Designing a nanobody against an Actinomycetota virulence factor domain-containing protein

This site asks a binder to cover greasy side chains while accommodating the charged ones right beside them. On the target, a virulence factor domain-containing protein from Actinomycetota, tryptophan, isoleucine and valine lie among arginines and polar amides, spread over strands and helices. Burying the nonpolar groups can pay, but burying a charge without a partner is costly.

Target sequence: MSRRRTAELVVIWWRDIPAQVNAQLGRERHQIVLPERFQRAIDRAKRKAGITTAAADVAQWRRRSRPLTGDPAEAAAGEARRLEELYDRSRLARIAANGGHDPAGAESPHDTAPAASSPTPPSPEEIP

Starting nanobody (VHH) sequence: QVQLVESGGGLVQPGGSLRLSCAASGFTDDFYVEGWFRQDPGKEREFVAALLSFNGKTAYADSVKGRFTISRDNAKNTLYLQMNNPKPEDTAVYYCARNEWVGGPLEAEGFDYWGQGTQVTVSS

Predicted structure:
Amino acid sequence: MSRRRTAELVVIWWRDIPAQVNAQLGRERHQIVLPERFQRAIDRAKRKAGITTAAADVAQWRRRSRPLTGDPAEAAAGEARRLEELYDRSRLARIAANGGHDPAGAESPHDTAPAASSPTPPSPEEIP
Amino acid sequence: QVQLVESGGGLVQPGGSLRLSCAASGFTDDFYVEGWFRQDPGKEREFVAALLSFNGKTAYADSVKGRFTISRDNAKNTLYLQMNNPKPEDTAVYYCARNEWVGGPLEAEGFDYWGQGTQVTVSS
């Protein structure tokens, strides 16, 4: 591990709705704001949840981060694309109608079990 | 190398005003939350106000809403707390704090960098 710093991939969420992806390694910085439909879903969720003050809004933002490998710009773009595909219009509409909370995920337009698709393998977690 | 330095504390009369400043230096991240906390002796630090860099949103504790205003001068890299109409219960050491990379919970545990504090005393 480098002693200087670890590159991070960070997704900024409003409750369960993603808003932007950030990647940083040293002075190299990449921010991708997700398409406007994500902000519209957040705005709708705020209304559904009765979040009418800036104080209540600010408290709902969440950070989720992980160490990244490879090029930060490519990692940020890949994560943004993944989130755009995972959170299609129908899923965003359901989350927004539920005040920004994603139901348990028992049913999703993307959960159809394709028989022949090459699955994206999950990264193995090897940290003891 | 990174540093937060508060100034502007002191004695103020109830109903008066005071402005606290927090000069930041050495930070290179454009994505952060800055905030003010305060602490009485023997008590935990209490959230006062926060400002999010990435969307400009602000938040206030109910006890100071309408009286205190958080703001930032980006050219001076300085965070402010304008304290209008202070009350004796606002007496405390005020701390400036920053959490890089995130908007998140507005709790002391969520902030990575802290100033040394500045005393504000509101005469009774």

All structures and outcomes here are computed, and no statement about binding has been tested by experiment. Residues are numbered sequentially along each chain, without an antibody numbering scheme.

At the start, the binder's CDR2 loop lies against target Ile12, Ala55, Asp57, Val58 and Trp61. CDR3 meets target Val58 and Arg63, and CDR1 makes a backbone hydrogen bond to target Arg29. Each variant edits the incumbent, the best binder so far, and is compared with it.

1. With p.Asp29Gly, p.Phe31Gly, p.Leu52Val and p.Val102Leu, the modelled interface deteriorates. Binder Asp29 and Phe31 in CDR1 only graze the target, whereas Leu52 in CDR2 rests on target Val58 and Trp61, and Val102 in CDR3 on target Arg63. The variant has no reliable pose. Shortening Leu52 may leave a gap, but four simultaneous edits obscure the cause.

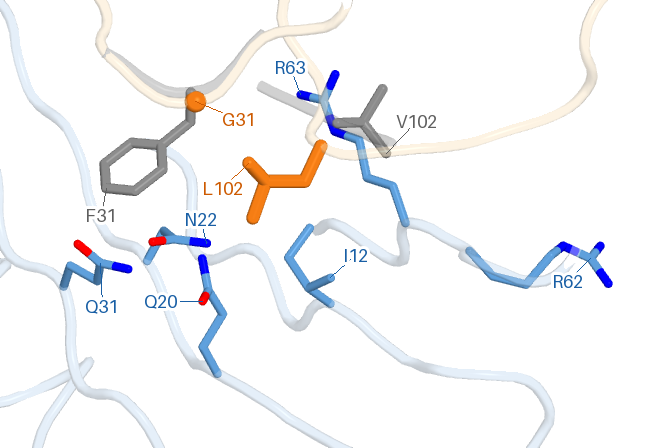
Edits p.Val102Leu and p.Phe31Gly near target Gln20, Asn22 and Arg63, with old side chains in gray, new ones in orange and target residues in blue. Each close-up shows one of several predicted models, with close polar atoms joined by dashes; some don't hold up in repeat predictions, and the text doesn't count them.

2. The pair p.Phe54Leu and p.Asn99Tyr is predicted to diminish binding. Binder Phe54 in CDR2 covers target Ile12 and Trp61, while Asn99 in CDR3 has no stable contact. No trustworthy placement emerges. Leucine keeps the hydrophobicity but lacks the flat ring, which may matter against a tryptophan, though the added tyrosine could also be responsible.

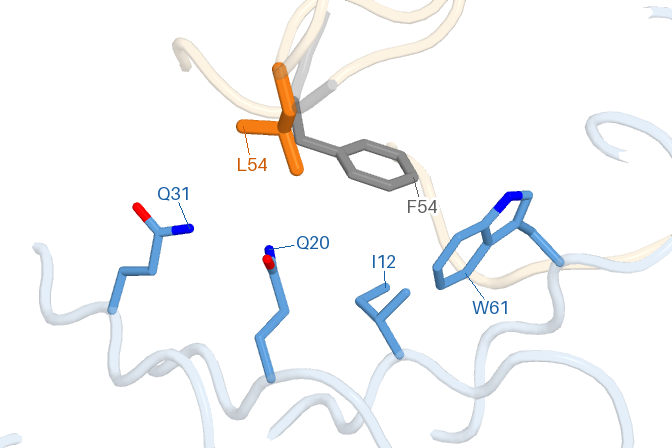
Edit p.Phe54Leu beside target Ile12 and Trp61.

3. Combining p.Phe54Tyr, p.Lys57Asn, p.Glu100Tyr and p.Gly104Ala gives a variant that underperforms in silico. Its position on the target is uncertain. Tyrosine brings a hydroxyl to the nonpolar contact of binder Phe54. Asparagine cannot keep the salt bridge from binder Lys57 to target Asp57, although it removes a like charge near target Lys46. The CDR3 edits affect a backbone hydrogen bond to target Arg63 and a slight touch on target Trp61.

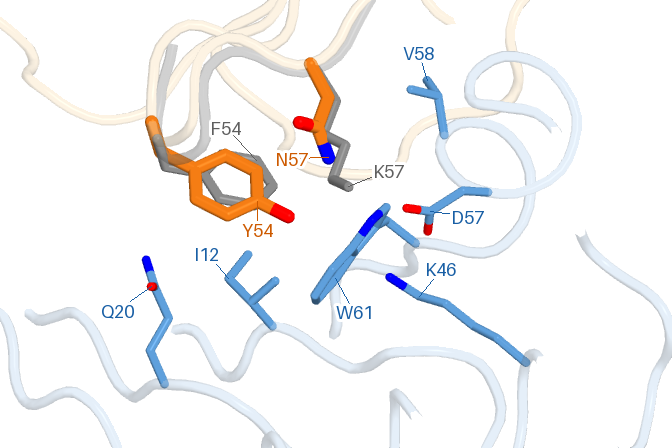
Edits p.Phe54Tyr and p.Lys57Asn with target Ile12, Lys46, Asp57 and Trp61.

4. With p.Thr28Asn, p.Asp29Gly, p.Tyr32Leu and p.Gly104Ser, the modelled interface improves greatly. Binder Tyr32 in CDR1 had no steady contact, but Leu32 nestles against target Trp61, Arg62 and Arg63. The pose shifts, and binder Pro105 gains contact with target Val58 and Ala59. Meanwhile, binder position 28 loses its hydrogen bond to target Arg29, Gly29 still just brushes target Gln24, and Ser104 has no lasting partner. Leucine plausibly suits the tryptophan ring and the arginines' hydrocarbon stems, but its share is not isolated. All four edits enter the incumbent.

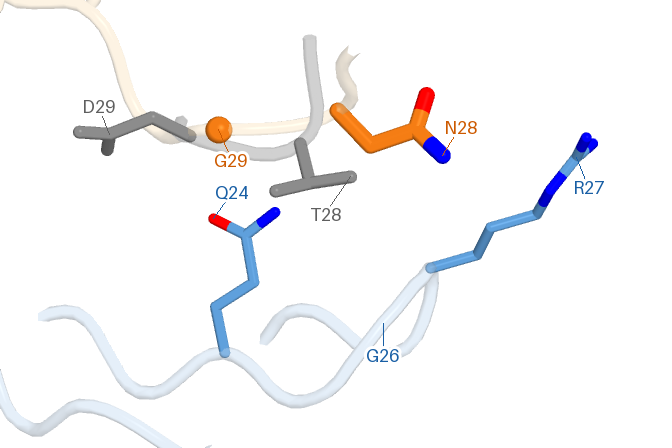
Edits p.Thr28Asn and p.Asp29Gly near target Gln24, Gly26 and Arg27.

5. On its own, p.Glu100Asp is expected to reduce affinity sharply. Binder Glu100 now only skims target Arg63, and aspartate keeps the charge while shortening the side chain by one carbon. Even so, the model cannot place the variant with confidence. The contacts do not explain so large an effect.

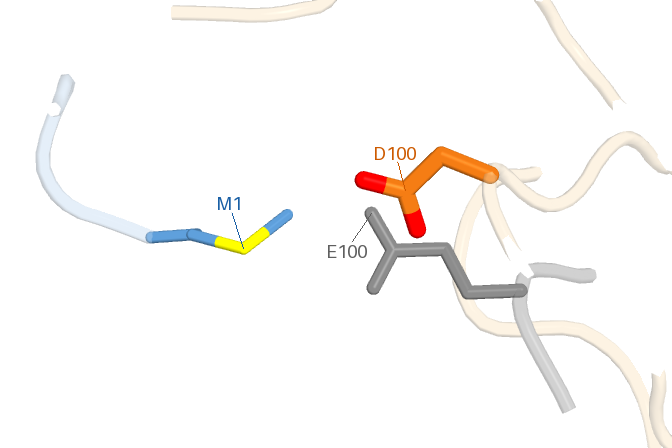
Edit p.Glu100Asp with target Met1.

6. The modelled interaction gets much weaker with p.Asn28Thr, p.Leu32Phe, p.Glu100Asp and p.Pro105Ser. No dependable pose remains. Phenylalanine might crowd the place of binder Leu32 on target Trp61, Arg62 and Arg63, and serine offers target Val58 and Ala59 less nonpolar surface than proline. However, p.Glu100Asp alone already does comparable harm to this incumbent, so little can be inferred about its companions.

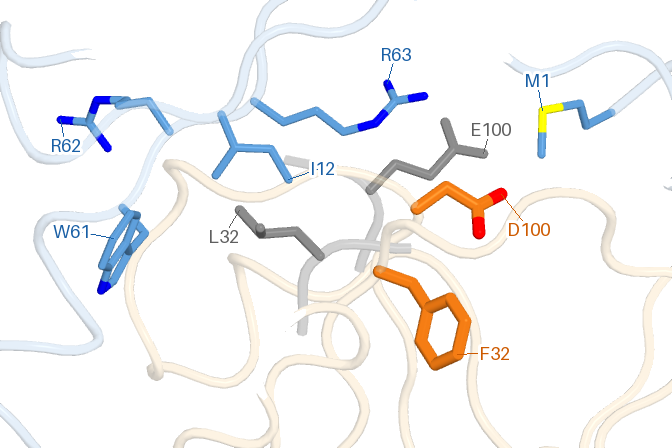
Edits p.Leu32Phe and p.Glu100Asp with target Ile12, Trp61, Arg62 and Arg63.

7. The variant carrying p.Asn28Arg, p.Thr58Trp, p.Trp101Phe and p.Leu106Ser underperforms badly in silico. Binder Asn28 and Thr58, both marginal contacts, become much bulkier. In CDR3, Trp101 on target Arg63 and Pro124 becomes a smaller ring, and Leu106 on target Ala55 turns small and polar. The pose is unresolved, so crowding and lost packing both remain possible explanations.

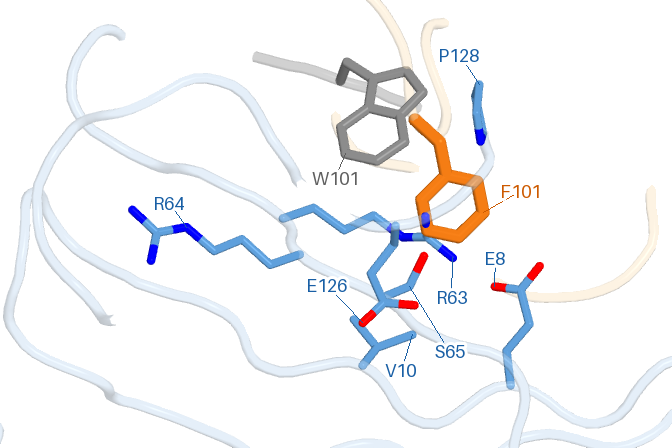
Edit p.Trp101Phe near target Val10, Arg63, Arg64 and Ser65.

8. Together, p.Leu52Phe, p.Phe54Leu, p.Ala59Leu and p.Leu106His are predicted to diminish binding severely. All four binder positions lie on the nonpolar surface formed by target Ile12, Ala54, Ala55, Val58 and Trp61, and no credible pose survives. Three replacements are still hydrophobic, which suggests that greasiness is not enough and shape also matters.

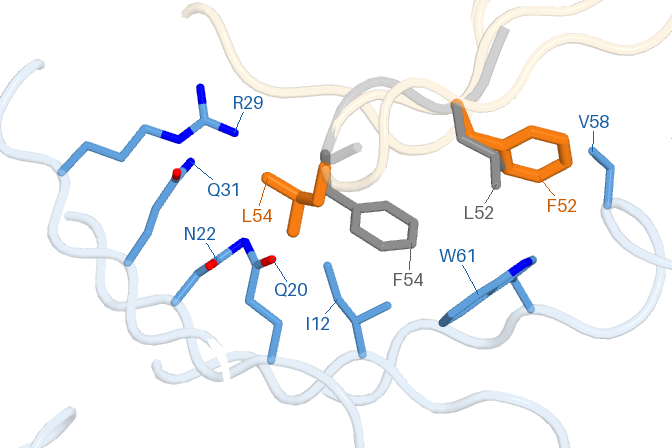
Edits p.Phe54Leu and p.Leu52Phe against target Ile12, Val58 and Trp61.

9. After p.Asn55Tyr, the modelled interface deteriorates markedly. Binder Asn55 in CDR2 makes only glancing contact with target Trp61. An aromatic ring could in principle extend that contact, yet the variant finds no convincing placement. The larger residue may disturb how the loop sits.

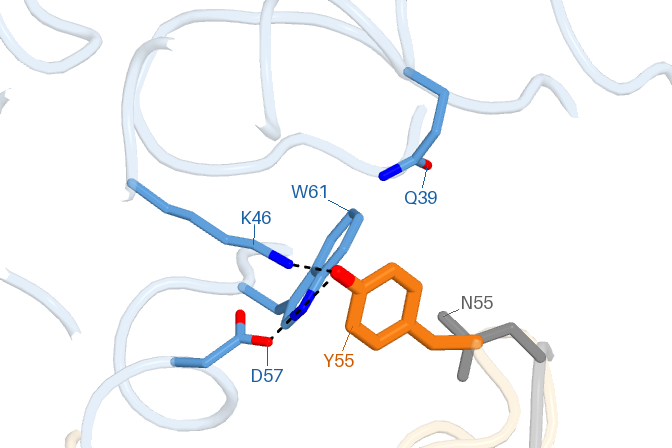
Edit p.Asn55Tyr with target Gln39, Lys46, Asp57 and Trp61.

10. The set p.Leu32Trp, p.Phe54Ile, p.Trp101Gln and p.Pro105Met is expected to reduce affinity substantially. It replaces four packing residues and leaves the pose in doubt. Binder Leu32 and Phe54 both touch target Trp61, so enlarging one and removing the other's ring may spoil a shared fit. The CDR3 contacts with target Arg63, Val58 and Ala59 are also at stake.

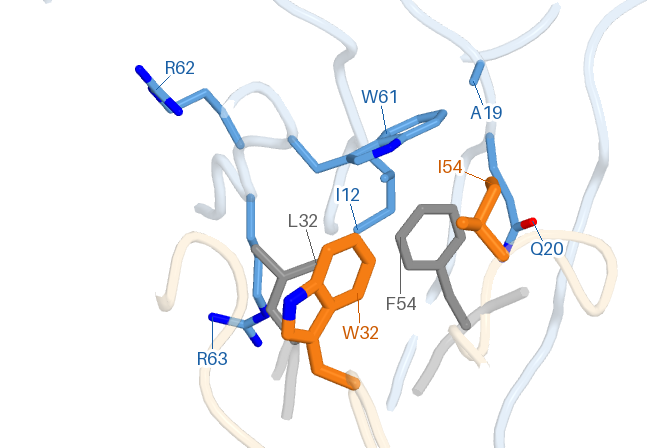
Edits p.Phe54Ile and p.Leu32Trp around target Ile12, Trp61 and Arg63.

11. With p.Gly29Leu and p.Leu106Phe, the modelled interaction gets far weaker. Binder Gly29 hardly reaches target Gln24, while Leu106 sits on target Ala55. No reliable complex is obtained. Losing glycine may restrict the CDR1 backbone, or phenylalanine may fit poorly against the target helix.

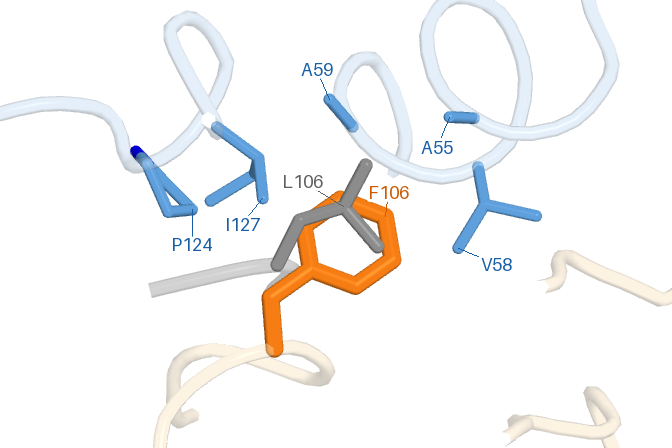
Edit p.Leu106Phe near target Ala55, Val58 and Ala59.

12. Introducing p.Asp30Glu, p.Leu52Phe, p.Gly103Asp and p.Pro105Thr makes the modelled interface deteriorate steeply. Binder Asp30 hydrogen-bonds to target Asn22, a geometry that a longer acid might miss. Binder Leu52 and Pro105 both rest on target Val58, and Gly103 just brushes target Arg62. Without a trustworthy new pose, these effects cannot be separated.

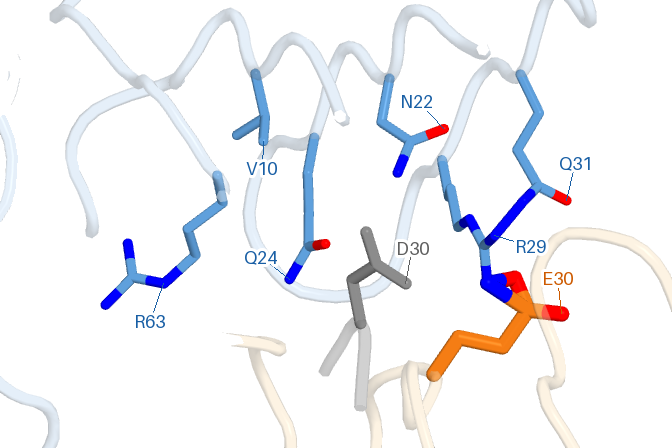
Edit p.Asp30Glu among target Asn22, Gln24, Arg29 and Arg63.

13. The single edit p.Pro105Leu underperforms in silico. Binder Pro105 fits against target Val58 and Ala59, whereas Leu105, in a shifted pose, only grazes them. The larger side chain thus makes less contact. Proline's compact ring and constrained backbone probably help hold CDR3 against this helix.

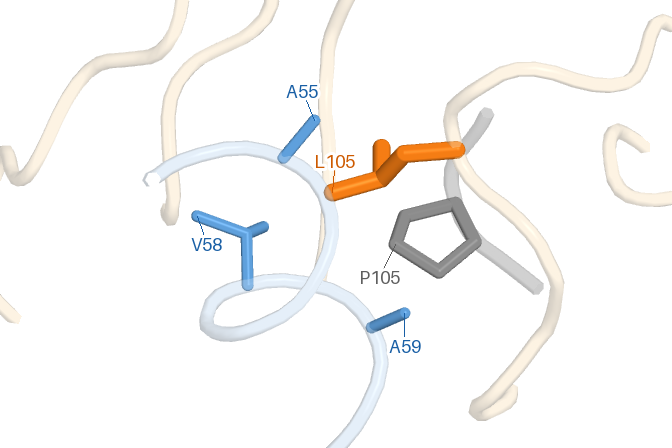
Edit p.Pro105Leu beside target Ala55, Val58 and Ala59.

14. The combination p.Leu52Val, p.Gly103Arg, p.Leu106Met and p.Tyr113Val is predicted to diminish binding greatly. Its placement is uncertain. The edits alter the packing of binder Leu52 on target Val58 and Trp61 and of binder Leu106 on target Ala55. They also put a positive charge near target Arg62, where repulsion is plausible. Binder Tyr113 has no regular contact, so any effect there is probably indirect.

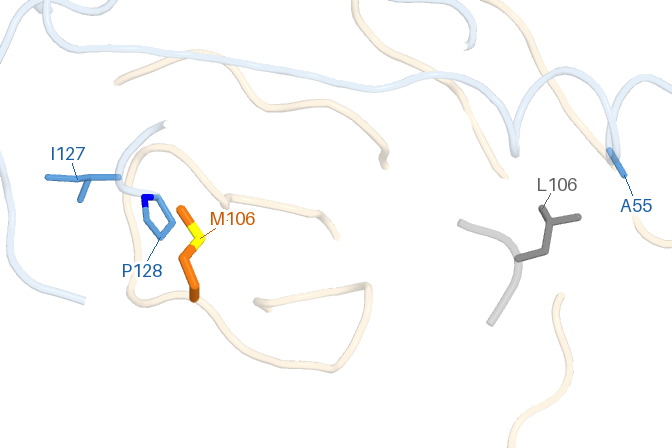
Edit p.Leu106Met with target Ala55, Ile127 and Pro128.

15. With p.Ala59Trp alone, the modelled interaction gets much weaker. The methyl group of binder Ala59 lies against target Ala54, Ala55 and Val58, and the tryptophan variant has no secure pose. This close approach to the helix probably leaves no room for a large side chain, consistent with the leucine tried in variant 8.

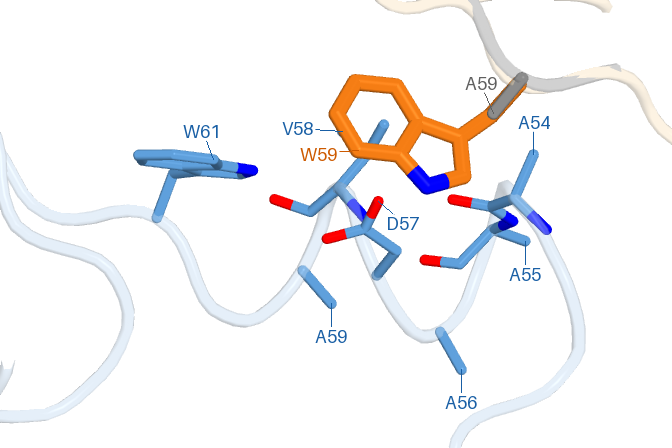
Edit p.Ala59Trp against target Ala54, Ala55 and Val58.

16. The edit p.Val102Glu is expected to enhance affinity greatly. Binder Val102 in CDR3 only skims target Arg62, but Glu102 lies along target Arg64 and hydrogen-bonds to the backbone of target Ser65. The pose shifts, and binder Ala59 loses contact with target Ala54. Glutamate's reach and hydrogen-bonding ability probably explain the gain, and its charge should suit this arginine-rich strand, although no salt bridge is seen. This variant becomes the incumbent.

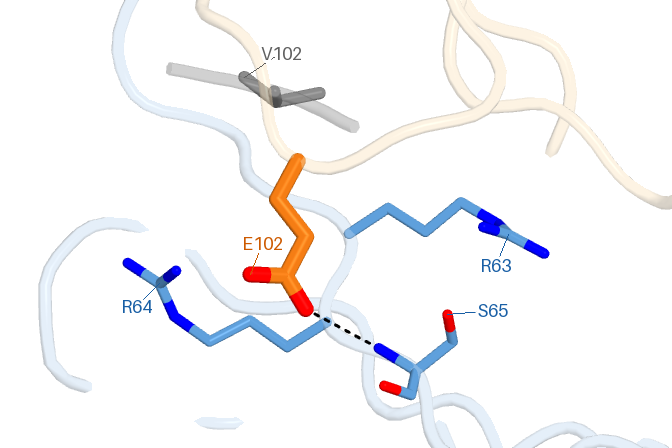
Edit p.Val102Glu beside target Arg63, Arg64 and Ser65.

17. The pair p.Glu100Asp and p.Trp101Gly outperforms the incumbent in silico. Binder position 100 makes a backbone hydrogen bond to target Arg63 both before and after, and position 101 only brushes that arginine in either form. The pose moves, and binder Phe54 gains packing on target Gln20. Glycine may let CDR3 settle differently, but neither edit is isolated here. Both are carried forward. The contrast with variant 5 suggests that the effect of p.Glu100Asp depends on its neighbours.

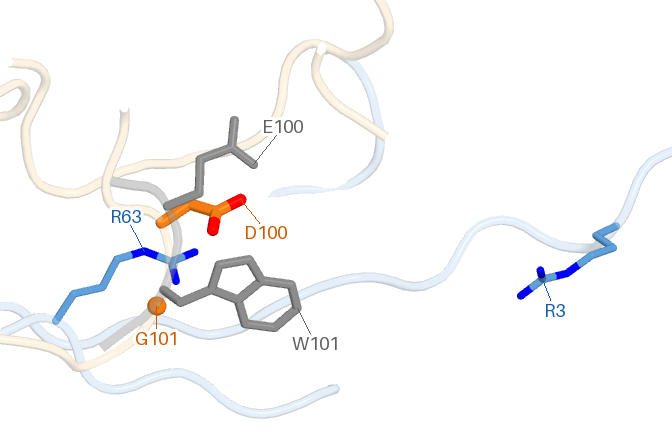
Edits p.Glu100Asp and p.Trp101Gly with target Arg3 and Arg63.

18. On this incumbent, p.Asn55Tyr is predicted to diminish binding. Binder Tyr55 does pack against target Trp61, which Asn55 only grazed, but the pose shifts and binder Phe54 loses target Gln20. As in variant 9, the ring may unsettle CDR2, so an added contact need not be a net gain.

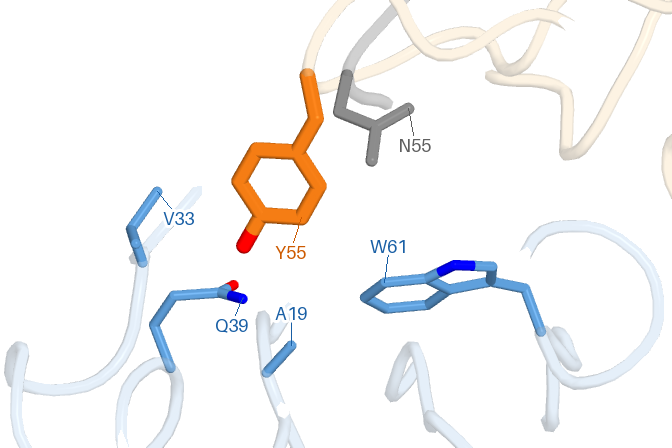
Edit p.Asn55Tyr with target Ala19, Val33, Gln39 and Trp61.

The best design overall is variant 17, which far outperforms the start in silico and has a confidently predicted interface. It carries p.Thr28Asn, p.Asp29Gly, p.Tyr32Leu, p.Glu100Asp, p.Trp101Gly, p.Val102Glu and p.Gly104Ser.

Final sequence: QVQLVESGGGLVQPGGSLRLSCAASGFNGDFLVEGWFRQDPGKEREFVAALLSFNGKTAYADSVKGRFTISRDNAKNTLYLQMNNPKPEDTAVYYCARNDGEGSPLEAEGFDYWGQGTQVTVSS

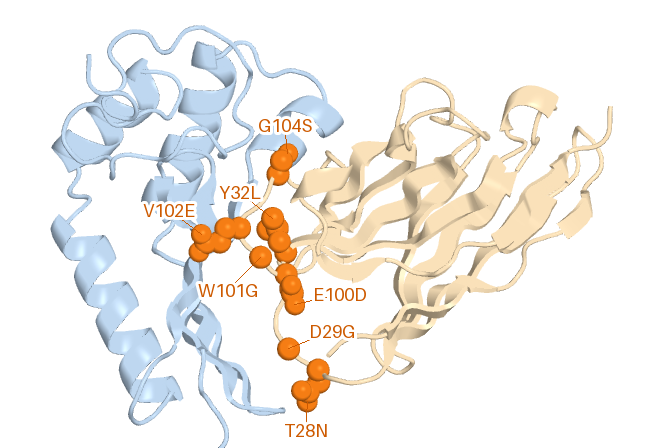
The final complex, with the target in pale blue, the binder in pale orange and side chains that differ from the start as orange spheres.

The predictions favor a closely fitted nonpolar core around target Ile12, Val58 and Trp61, supplied by leucines at binder positions 32 and 52 and a phenylalanine at 54. Against the helix bearing target Ala55, Val58 and Ala59, they favor a small residue at binder position 59, proline at 105 and leucine at 106.

Around that core, they favor well-placed polar partners. Binder Glu102 reaches target Arg64 and the Ser65 backbone, the clearest gain from a single edit. Binder Asp30 forms hydrogen bonds with target Asn22 and Gln24 and a salt bridge with target Arg63, while binder Lys57 pairs with target Asp57. Binder Asn28 and Asp100 add backbone hydrogen bonds to target Arg29 and Arg63, respectively, which need no particular side chain.

The predictions argue against tyrosine at binder position 55, tryptophan at 59 and leucine at 105. Every variant that replaces binder Leu52, Phe54 or Leu106 also fares worse, though always with other edits present, so those preferences are less certain. In these models, the target rewards side chains that match its shape and polar groups more than it rewards added bulk.